The target is a nucleotidyl transferase AbiEii/AbiGii toxin family protein from Schleiferilactobacillus harbinensis.

Target sequence: MQFRTFPQEQIIADKAVTLLQREEANTRAKDSYDLYALTTMEQKDWDWPSLRTAFAKTARKKGLPLPTLTELSDVLVRLKNSNALQSNWVRYQKEHEFARGIDYETVMGTIGDLLQRLINIGN

Starting nanobody, numbered sequentially along the chain: QVQLVESGGGLVQPGRSLRLSCAASGYISRNSIMAWYRQAPGKQRELVASITNDGETIYADSVKGRFTISRDNGKNTVYLQMNSLKPEDTAVYYCNVHFQLYWGQGTQVTVSS

Co-folded model of the target and the binder:
Amino acid sequence: MQFRTFPQEQIIADKAVTLLQREEANTRAKDSYDLYALTTMEQKDWDWPSLRTAFAKTARKKGLPLPTLTELSDVLVRLKNSNALQSNWVRYQKEHEFARGIDYETVMGTIGDLLQRLINIGN
Amino acid sequence: QVQLVESGGGLVQPGRSLRLSCAASGYISRNSIMAWYRQAPGKQRELVASITNDGETIYADSVKGRFTISRDNGKNTVYLQMNSLKPEDTAVYYCNVHFQLYWGQGTQVTVSS
Repeated sequence: MQFRTFPQEQIIADKAVTLLQREEANTRAKDSYDLYALTTMEQKDWDWPSLRTAFAKTARKKGLPLPTLTELSDVLVRLKNSNALQSNWVRYQKEHEFARGIDYETVMGTIGDLLQRLINIGN
Repeated sequence: QVQLVESGGGLVQPGRSLRLSCAASGYISRNSIMAWYRQAPGKQRELVASITNDGETIYADSVKGRFTISRDNGKNTVYLQMNSLKPEDTAVYYCNVHFQLYWGQGTQVTVSS
């Protein structure tokens, strides 16, 4: 077995693939927060080629076809409009003070920007 | 809250140019994507172009080589330079921030003889 360091790029890739696989039915508020925090609170510039490579490899490994921009848009609209995920986010905020003041739309907008950037290698 | 104000639309003859502007106010994250979409009558809204904070761009195939998206991060403003306009470019053009979350009211572009 080949051991490797888990750089932040791979962590982002894993969480992004998981979010796309689960969609509105099963996305956890913690995974949404982690993607938001990693991509907004980080002071270093991300290595986007490494992120895209990690994302594509992880998606392939887990059997997730890479979405088109149209498919991504449809998923994100459903996630944004999901009453269940909005309720889960409100509950997460009640349980975790650090998430207070970060509204669901801001979290989903940040995730949308991240995912759009991950899927557009060499278009 | 993000508020978007588009400008620069109008009626022009085929082959002419227009420049659209969209100023965003409110919080925009470091890694935000700004974009232009358009919607012609009877069609779905479609991506025209998008640009990242560090200048990475995407264009719809139908506008490549004719349209140029740019942004001024200091002004939180995105631009669309539209050259060699065709009747098929007739649409309401919408500014977008945060991948379909925040939209402007739209600006009409009409390309007609």

All structures and binding changes here are computed predictions, and none has been checked by measurement.

What does I58E do? In the binder's CDR2, I58 rests against the target's N120. The mutation is expected to hurt, so the starting design remains the baseline. The variant has no reliable docked position, leaving the cause uncertain, though a charged side chain may be a poor substitute for a nonpolar contact.

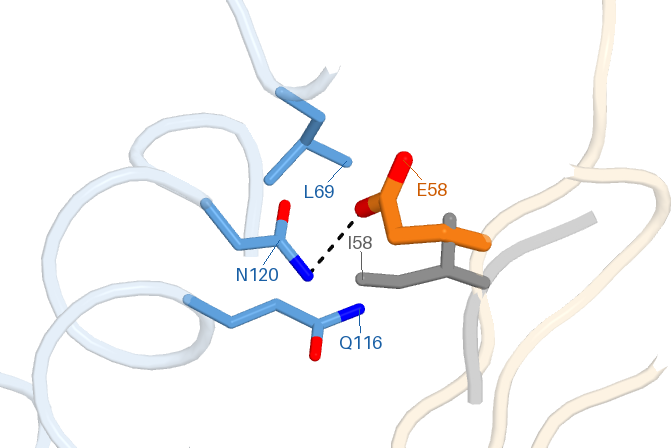
I58E near target L69, Q116 and N120, with the old side chain gray, the new one orange and target residues blue. The close-ups each come from a single predicted structure, whose polar contacts are dashed; a bond that most other predictions lack is treated as absent in the text.

How about N31I, in CDR1? N31 hydrogen-bonds to the backbone of target T39. Predicted binding is much stronger, and this becomes the baseline. I31 nestles among target T39, W48, T110, D113 and L114, while its backbone hydrogen-bonds to R117. That arginine also gains a hydrogen bond from binder N53 and loses its salt bridge with binder E56. The likely lesson is that the pocket around W48 and L114 rewards burying a hydrophobic side chain.

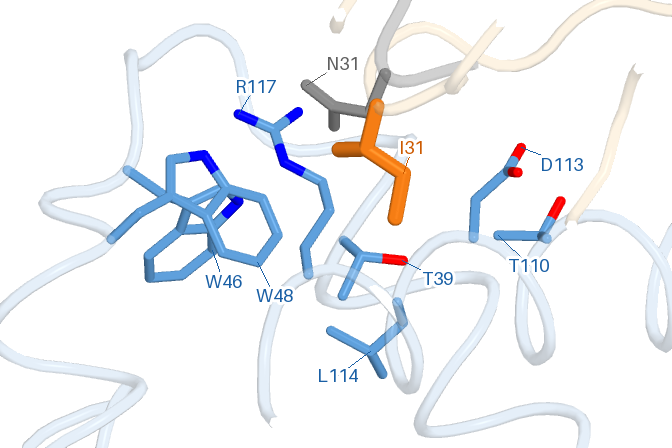
N31I among target T39, W48, T110, D113, L114 and R117.

What happens with I31F + I33L + E56A + Y102E? I31 occupies that pocket, and I33 touches target Q116 and R117 while bonding to D113 through its backbone. Binder E56 pairs with target R52, and binder Y102 grazes target K80 and E105. Together the mutations are expected to hurt badly, and no dependable complex emerges. Crowding in the pocket or the missing salt bridge could contribute, but their effects cannot be separated.

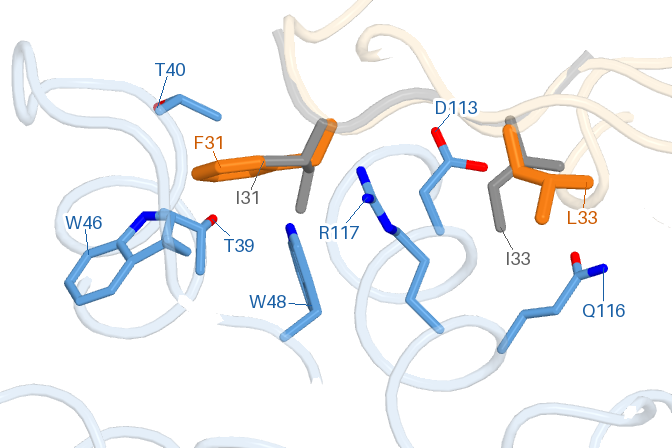
I31F and I33L, overlaid on the baseline pose, near target T39, W48, D113, Q116 and R117.

Can CDR3 take F99D? The F99 ring lies against target L69, L72, S73, L76 and Q116. Predicted binding is far weaker, with no trustworthy pose. Aspartate is costly to strip of water and probably cannot replace a ring on this leucine-rich surface.

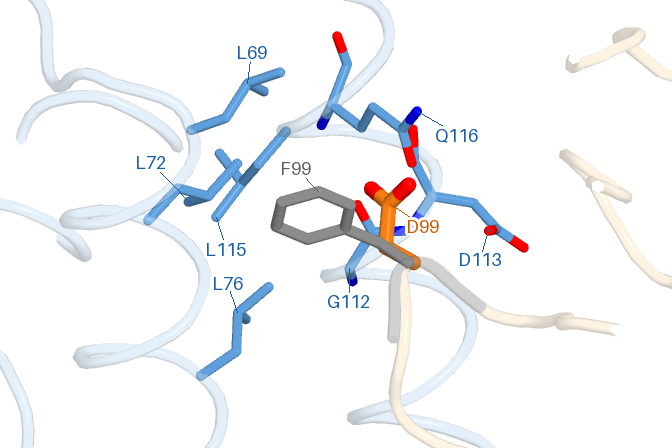
F99D, overlaid on the baseline pose, near target L69, L72, L76, D113 and Q116.

What comes of S29V + R30Q + D54G + L101I? Binder S29 touches target T110, while R30 contacts T40, bonds to the backbone of E42 and K44, and pairs with D45. Binder D54 forms a salt bridge with target R117, and L101 meets target L76 and K80. The set is expected to hurt a great deal. V29, Q30 and G54 hold no lasting contacts, and I101 sits against target K80, M108 and G109. Losing the original salt bridges plausibly matters, even though binder E56 picks up R117, but no mutation can be singled out.

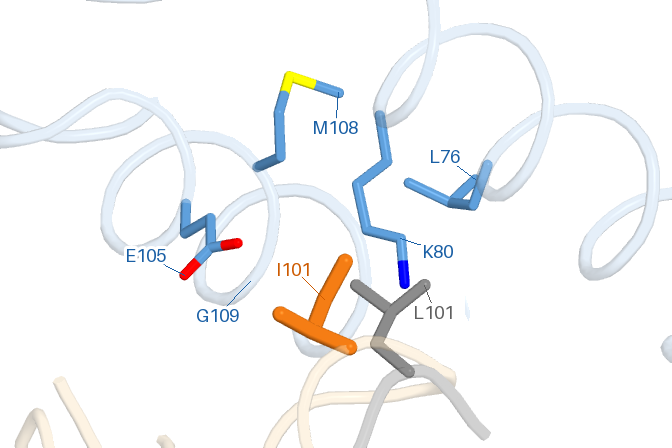
L101I beside target L76, K80, E105, M108 and G109.

And I31S? I31 is the side chain tucked against target T39, W48 and L114. Predicted binding becomes much weaker, and the binder cannot be placed with confidence. Serine is small and polar, so it presumably leaves the pocket underfilled, consistent with asparagine also trailing isoleucine here.

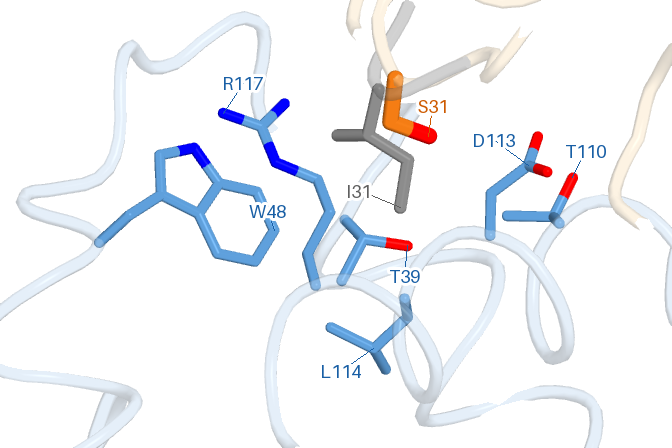
I31S among target T39, W48, T110, D113, L114 and R117.

How does D54S fare? D54 offers a CDR2 negative charge to target R117. The mutation is expected to hurt. S54 only brushes the arginine, and binder E56 forms a salt bridge with it instead. That replacement apparently does not make up for an acid at position 54.

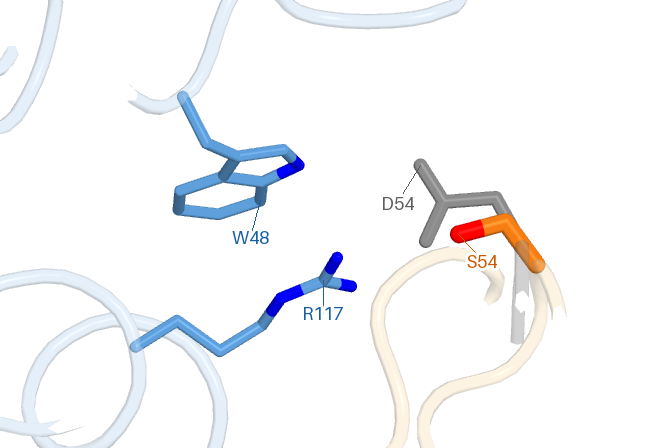
D54S near target W48 and R117.

What about R30K + I31N + H98P + L101A? R30 pairs with target D45, I31 fills the W48 pocket, H98 hydrogen-bonds to target G109 and D113, and L101 leans on target L76 and K80. Predicted binding is far weaker, and the model finds no convincing arrangement. Restoring N31 undoes an earlier gain and is a reasonable suspect, though the other mutations may add to the damage.

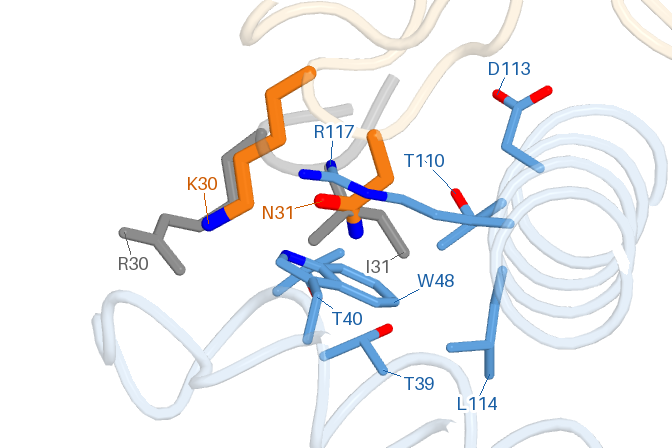
I31N and R30K near target T39, T40, W48, L114 and R117.

What does H98T do? In CDR3, H98 lies against target G109 and D113, bonding to the backbone of the former and to the latter through both side chain and backbone. The mutation is expected to help, and it joins N31I in the baseline. T98 simply rests on G109. Binder F99 now reaches target G109 and G112, and I58 meets N120, although some CDR1 packing disappears. A smaller side chain may let the loop sit closer to this glycine-bearing helix, outweighing the lost hydrogen bonds.

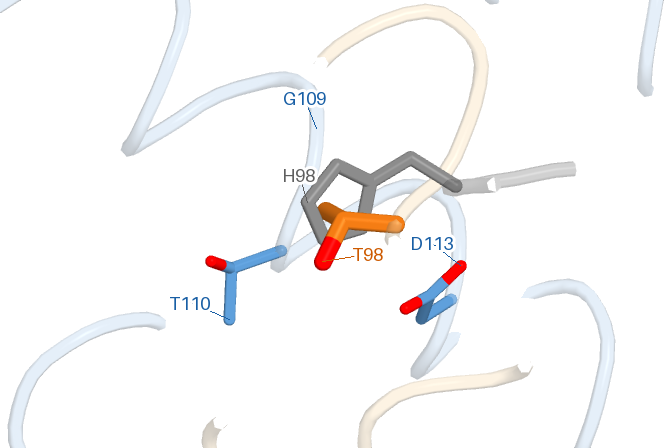
H98T beside target G109, T110 and D113.

Where does F99G lead? F99 now covers target S73, L76, G109, G112 and Q116, with a backbone hydrogen bond to D113. Predicted binding is much weaker. G99 keeps only the backbone bond, the binder shifts, and I31 and I33 lose their own backbone bonds to the target. Since glycine and aspartate both fare poorly, the ring's bulk probably helps hold the whole interface in register.

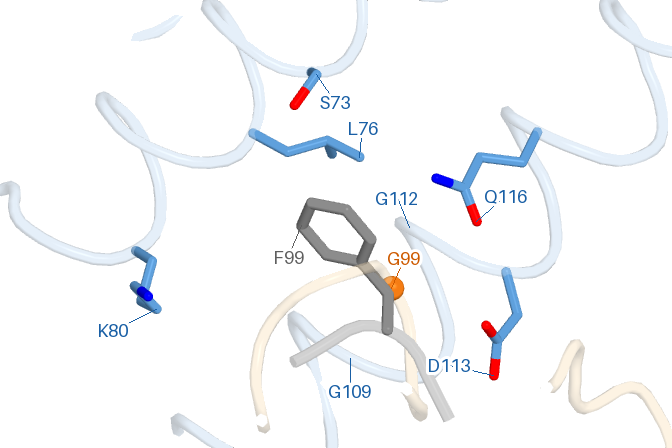
F99G near target S73, L76, G109, G112, D113 and Q116.

How about trimming CDR1 with I33V? I33 touches target D113 and R117, and its backbone bonds to D113. This is expected to hurt. V33 keeps the bond and contacts Q116 and R117, while binder F99 loses target G109 and binder Q100 loses a backbone bond to target K80. The shorter side chain may fit less snugly, but the contacts offer no clear explanation.

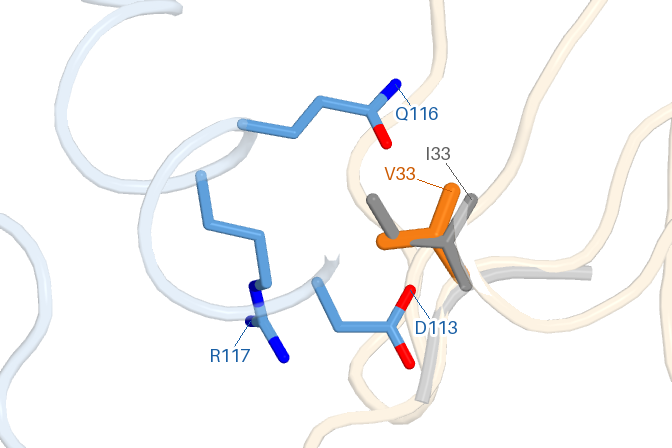
I33V against target D113, Q116 and R117.

What does R30K do alone? R30 makes a salt bridge with target D45. Predicted binding is essentially unchanged, and the baseline keeps arginine. K30 preserves the salt bridge and adds a backbone hydrogen bond to target R117, suggesting that either positive side chain can serve.

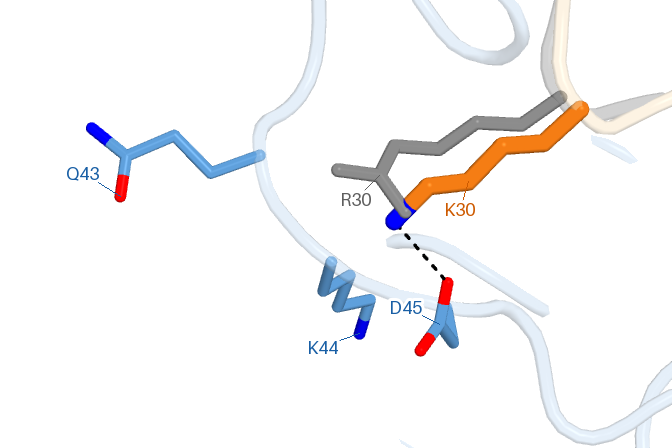
R30K beside target Q43, K44 and D45.

What follows from Y27D? Y27, in CDR1, only skims target T40. The mutation is expected to hurt severely. D27 finds no stable partner, binder R30 loses its salt bridge with target D45, and I31 loses contact with target W48 and T110. The tyrosine's slight contact cannot explain so large an effect. It may support the loop's shape, or the new acid may distract R30.

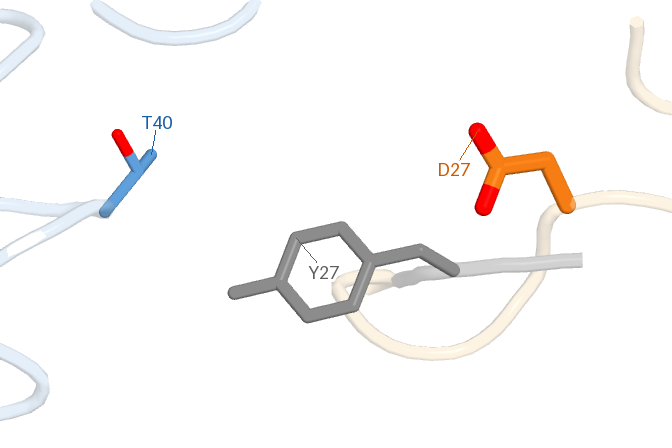
Y27D near target T40.

And L101V, in CDR3? In this baseline, L101 lies on target E105 and T106. The mutation is expected to make little difference and is not kept. V101 retains the E105 contact, so the extra reach of leucine seems dispensable.

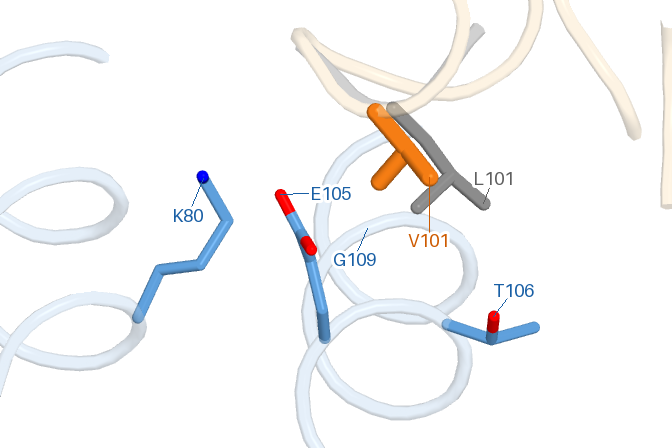
L101V near target K80, E105, T106 and G109.

What happens with R30K + S32T + Y59R + F99W? R30 pairs with target D45, S32 grazes target D113, and Y59 has no regular partner. F99 spans the target patch around L76, G109 and G112. Predicted binding is stronger, and all four mutations enter the baseline. W99 contacts target L76, V77, K80, G109 and G112 and keeps the backbone bond to D113. K30 holds on to D45 and, along with binder Y27, engages target Q43. T32 barely meets the target, and R59 makes no lasting contact. The broader ring is an appealing explanation, especially as R30K alone was neutral, but this trial does not isolate it.

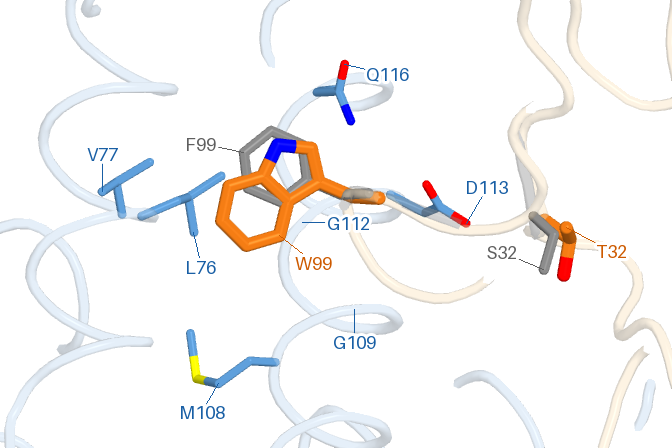
F99W and S32T near target L76, V77, G109, G112, D113 and Q116.

How does T98P turn out? T98 sits against target G109. It is expected to hurt greatly, and no credible pose results. Proline restricts the backbone and lacks an amide hydrogen, so it may distort the loop that presents W99.

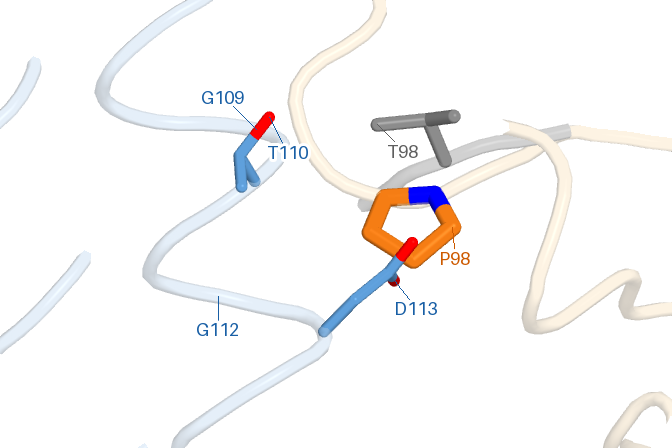
T98P, overlaid on the baseline pose, near target G109, T110, G112 and D113.

What about I31Y + T57N + I58R + T98I? I31 packs against target T39, W48 and L114, while T57 has no consistent contact. I58 touches target N120, and T98 touches target G109. Predicted binding is far weaker, and the docking is uncertain. Tyrosine may overfill the pocket, echoing the set containing I31F, but neither aromatic was tried alone.

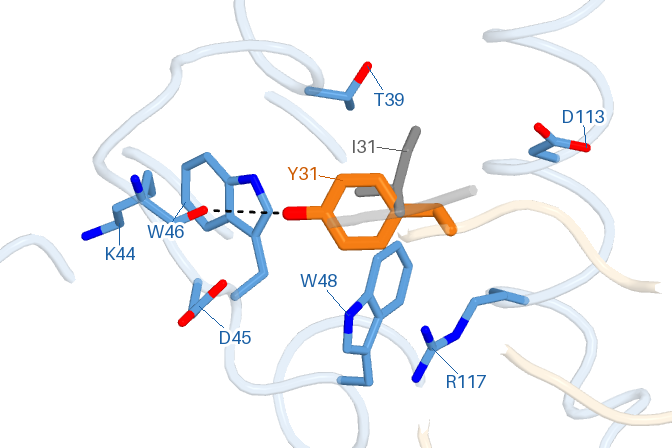
I31Y near target T39, D45, W46, W48, D113 and R117.

What does I33K do? I33 lies across target D113, Q116 and R117, with its backbone bonded to D113. The mutation is expected to hurt considerably. The binder docks in a different pose, where K33 pairs with target E23 and bonds to the backbone of Q21. Despite the nearby D113, the original site apparently does not accommodate a long, charged side chain, perhaps because R117 is also close.

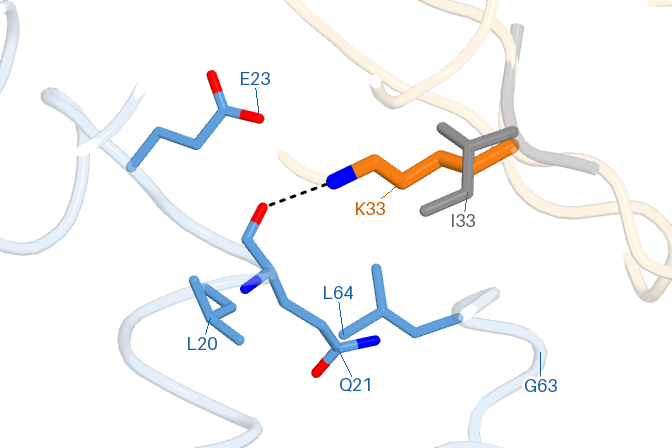
I33K, with the old binder laid onto the new pose, near target L20, Q21, E23, G63 and L64.

And what of I33Y? It replaces the same isoleucine against target D113, Q116 and R117. Predicted binding is much weaker, with no reliable placement of the binder. The ring is probably too large. With valine and lysine also falling short, this position seems to favor isoleucine's particular size and shape.

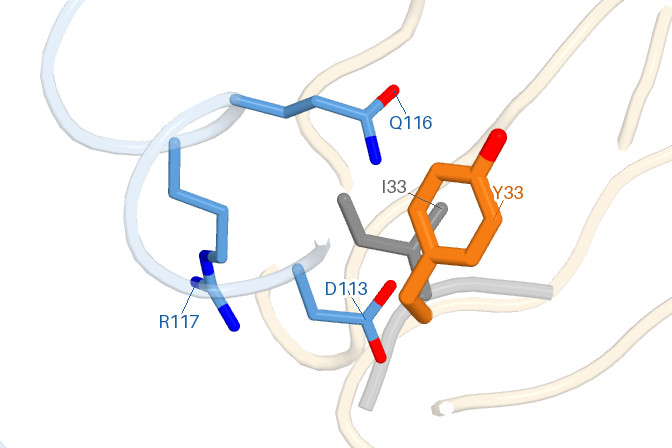
I33Y, overlaid on the baseline pose, near target D113, Q116 and R117.

The best design overall carries R30K + N31I + S32T + Y59R + H98T + F99W. Its interface is modelled with confidence, and its predicted binding is far stronger than that of the start.

Final sequence: QVQLVESGGGLVQPGRSLRLSCAASGYISKITIMAWYRQAPGKQRELVASITNDGETIRADSVKGRFTISRDNGKNTVYLQMNSLKPEDTAVYYCNVTWQLYWGQGTQVTVSS

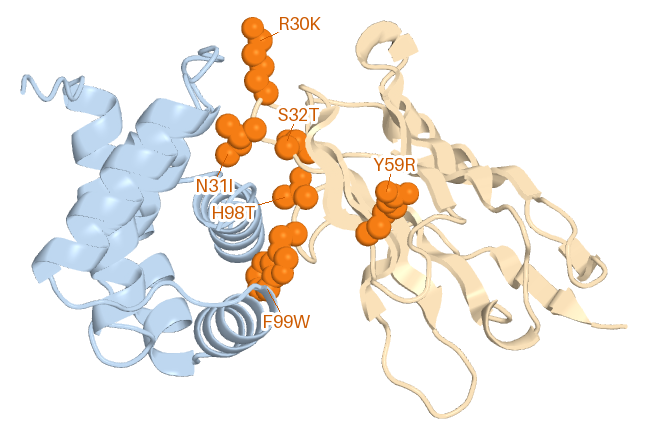
The final complex, with the target pale blue, the binder pale orange and side chains that differ from the start as orange spheres.

The predictions favor a binder with hydrophobic anchors on either side of the target helix running from G109 to R117. Binder position 31 does best with isoleucine in the pocket of target T39, W48 and L114, and position 99 with a large aromatic over target L76, G109 and G112. Between them, they favor isoleucine at 33 and a compact threonine at 98, with the backbones of 33 and 99 bonding to target D113.

Around that core, they favor lysine or arginine at binder position 30 for target D45, aspartate at 54 for target R117, tyrosine at 27 and isoleucine over glutamate at 58. Binder E56 also pairs with target R52, though its contribution was never isolated, and position 101 accepts leucine or valine. The changes to avoid are small polar residues at 31, aspartate or glycine at 99, proline at 98, an acid at 27, and a shorter, charged or aromatic side chain at 33. Aromatics at 31 also look risky, though that evidence comes only from combined mutations.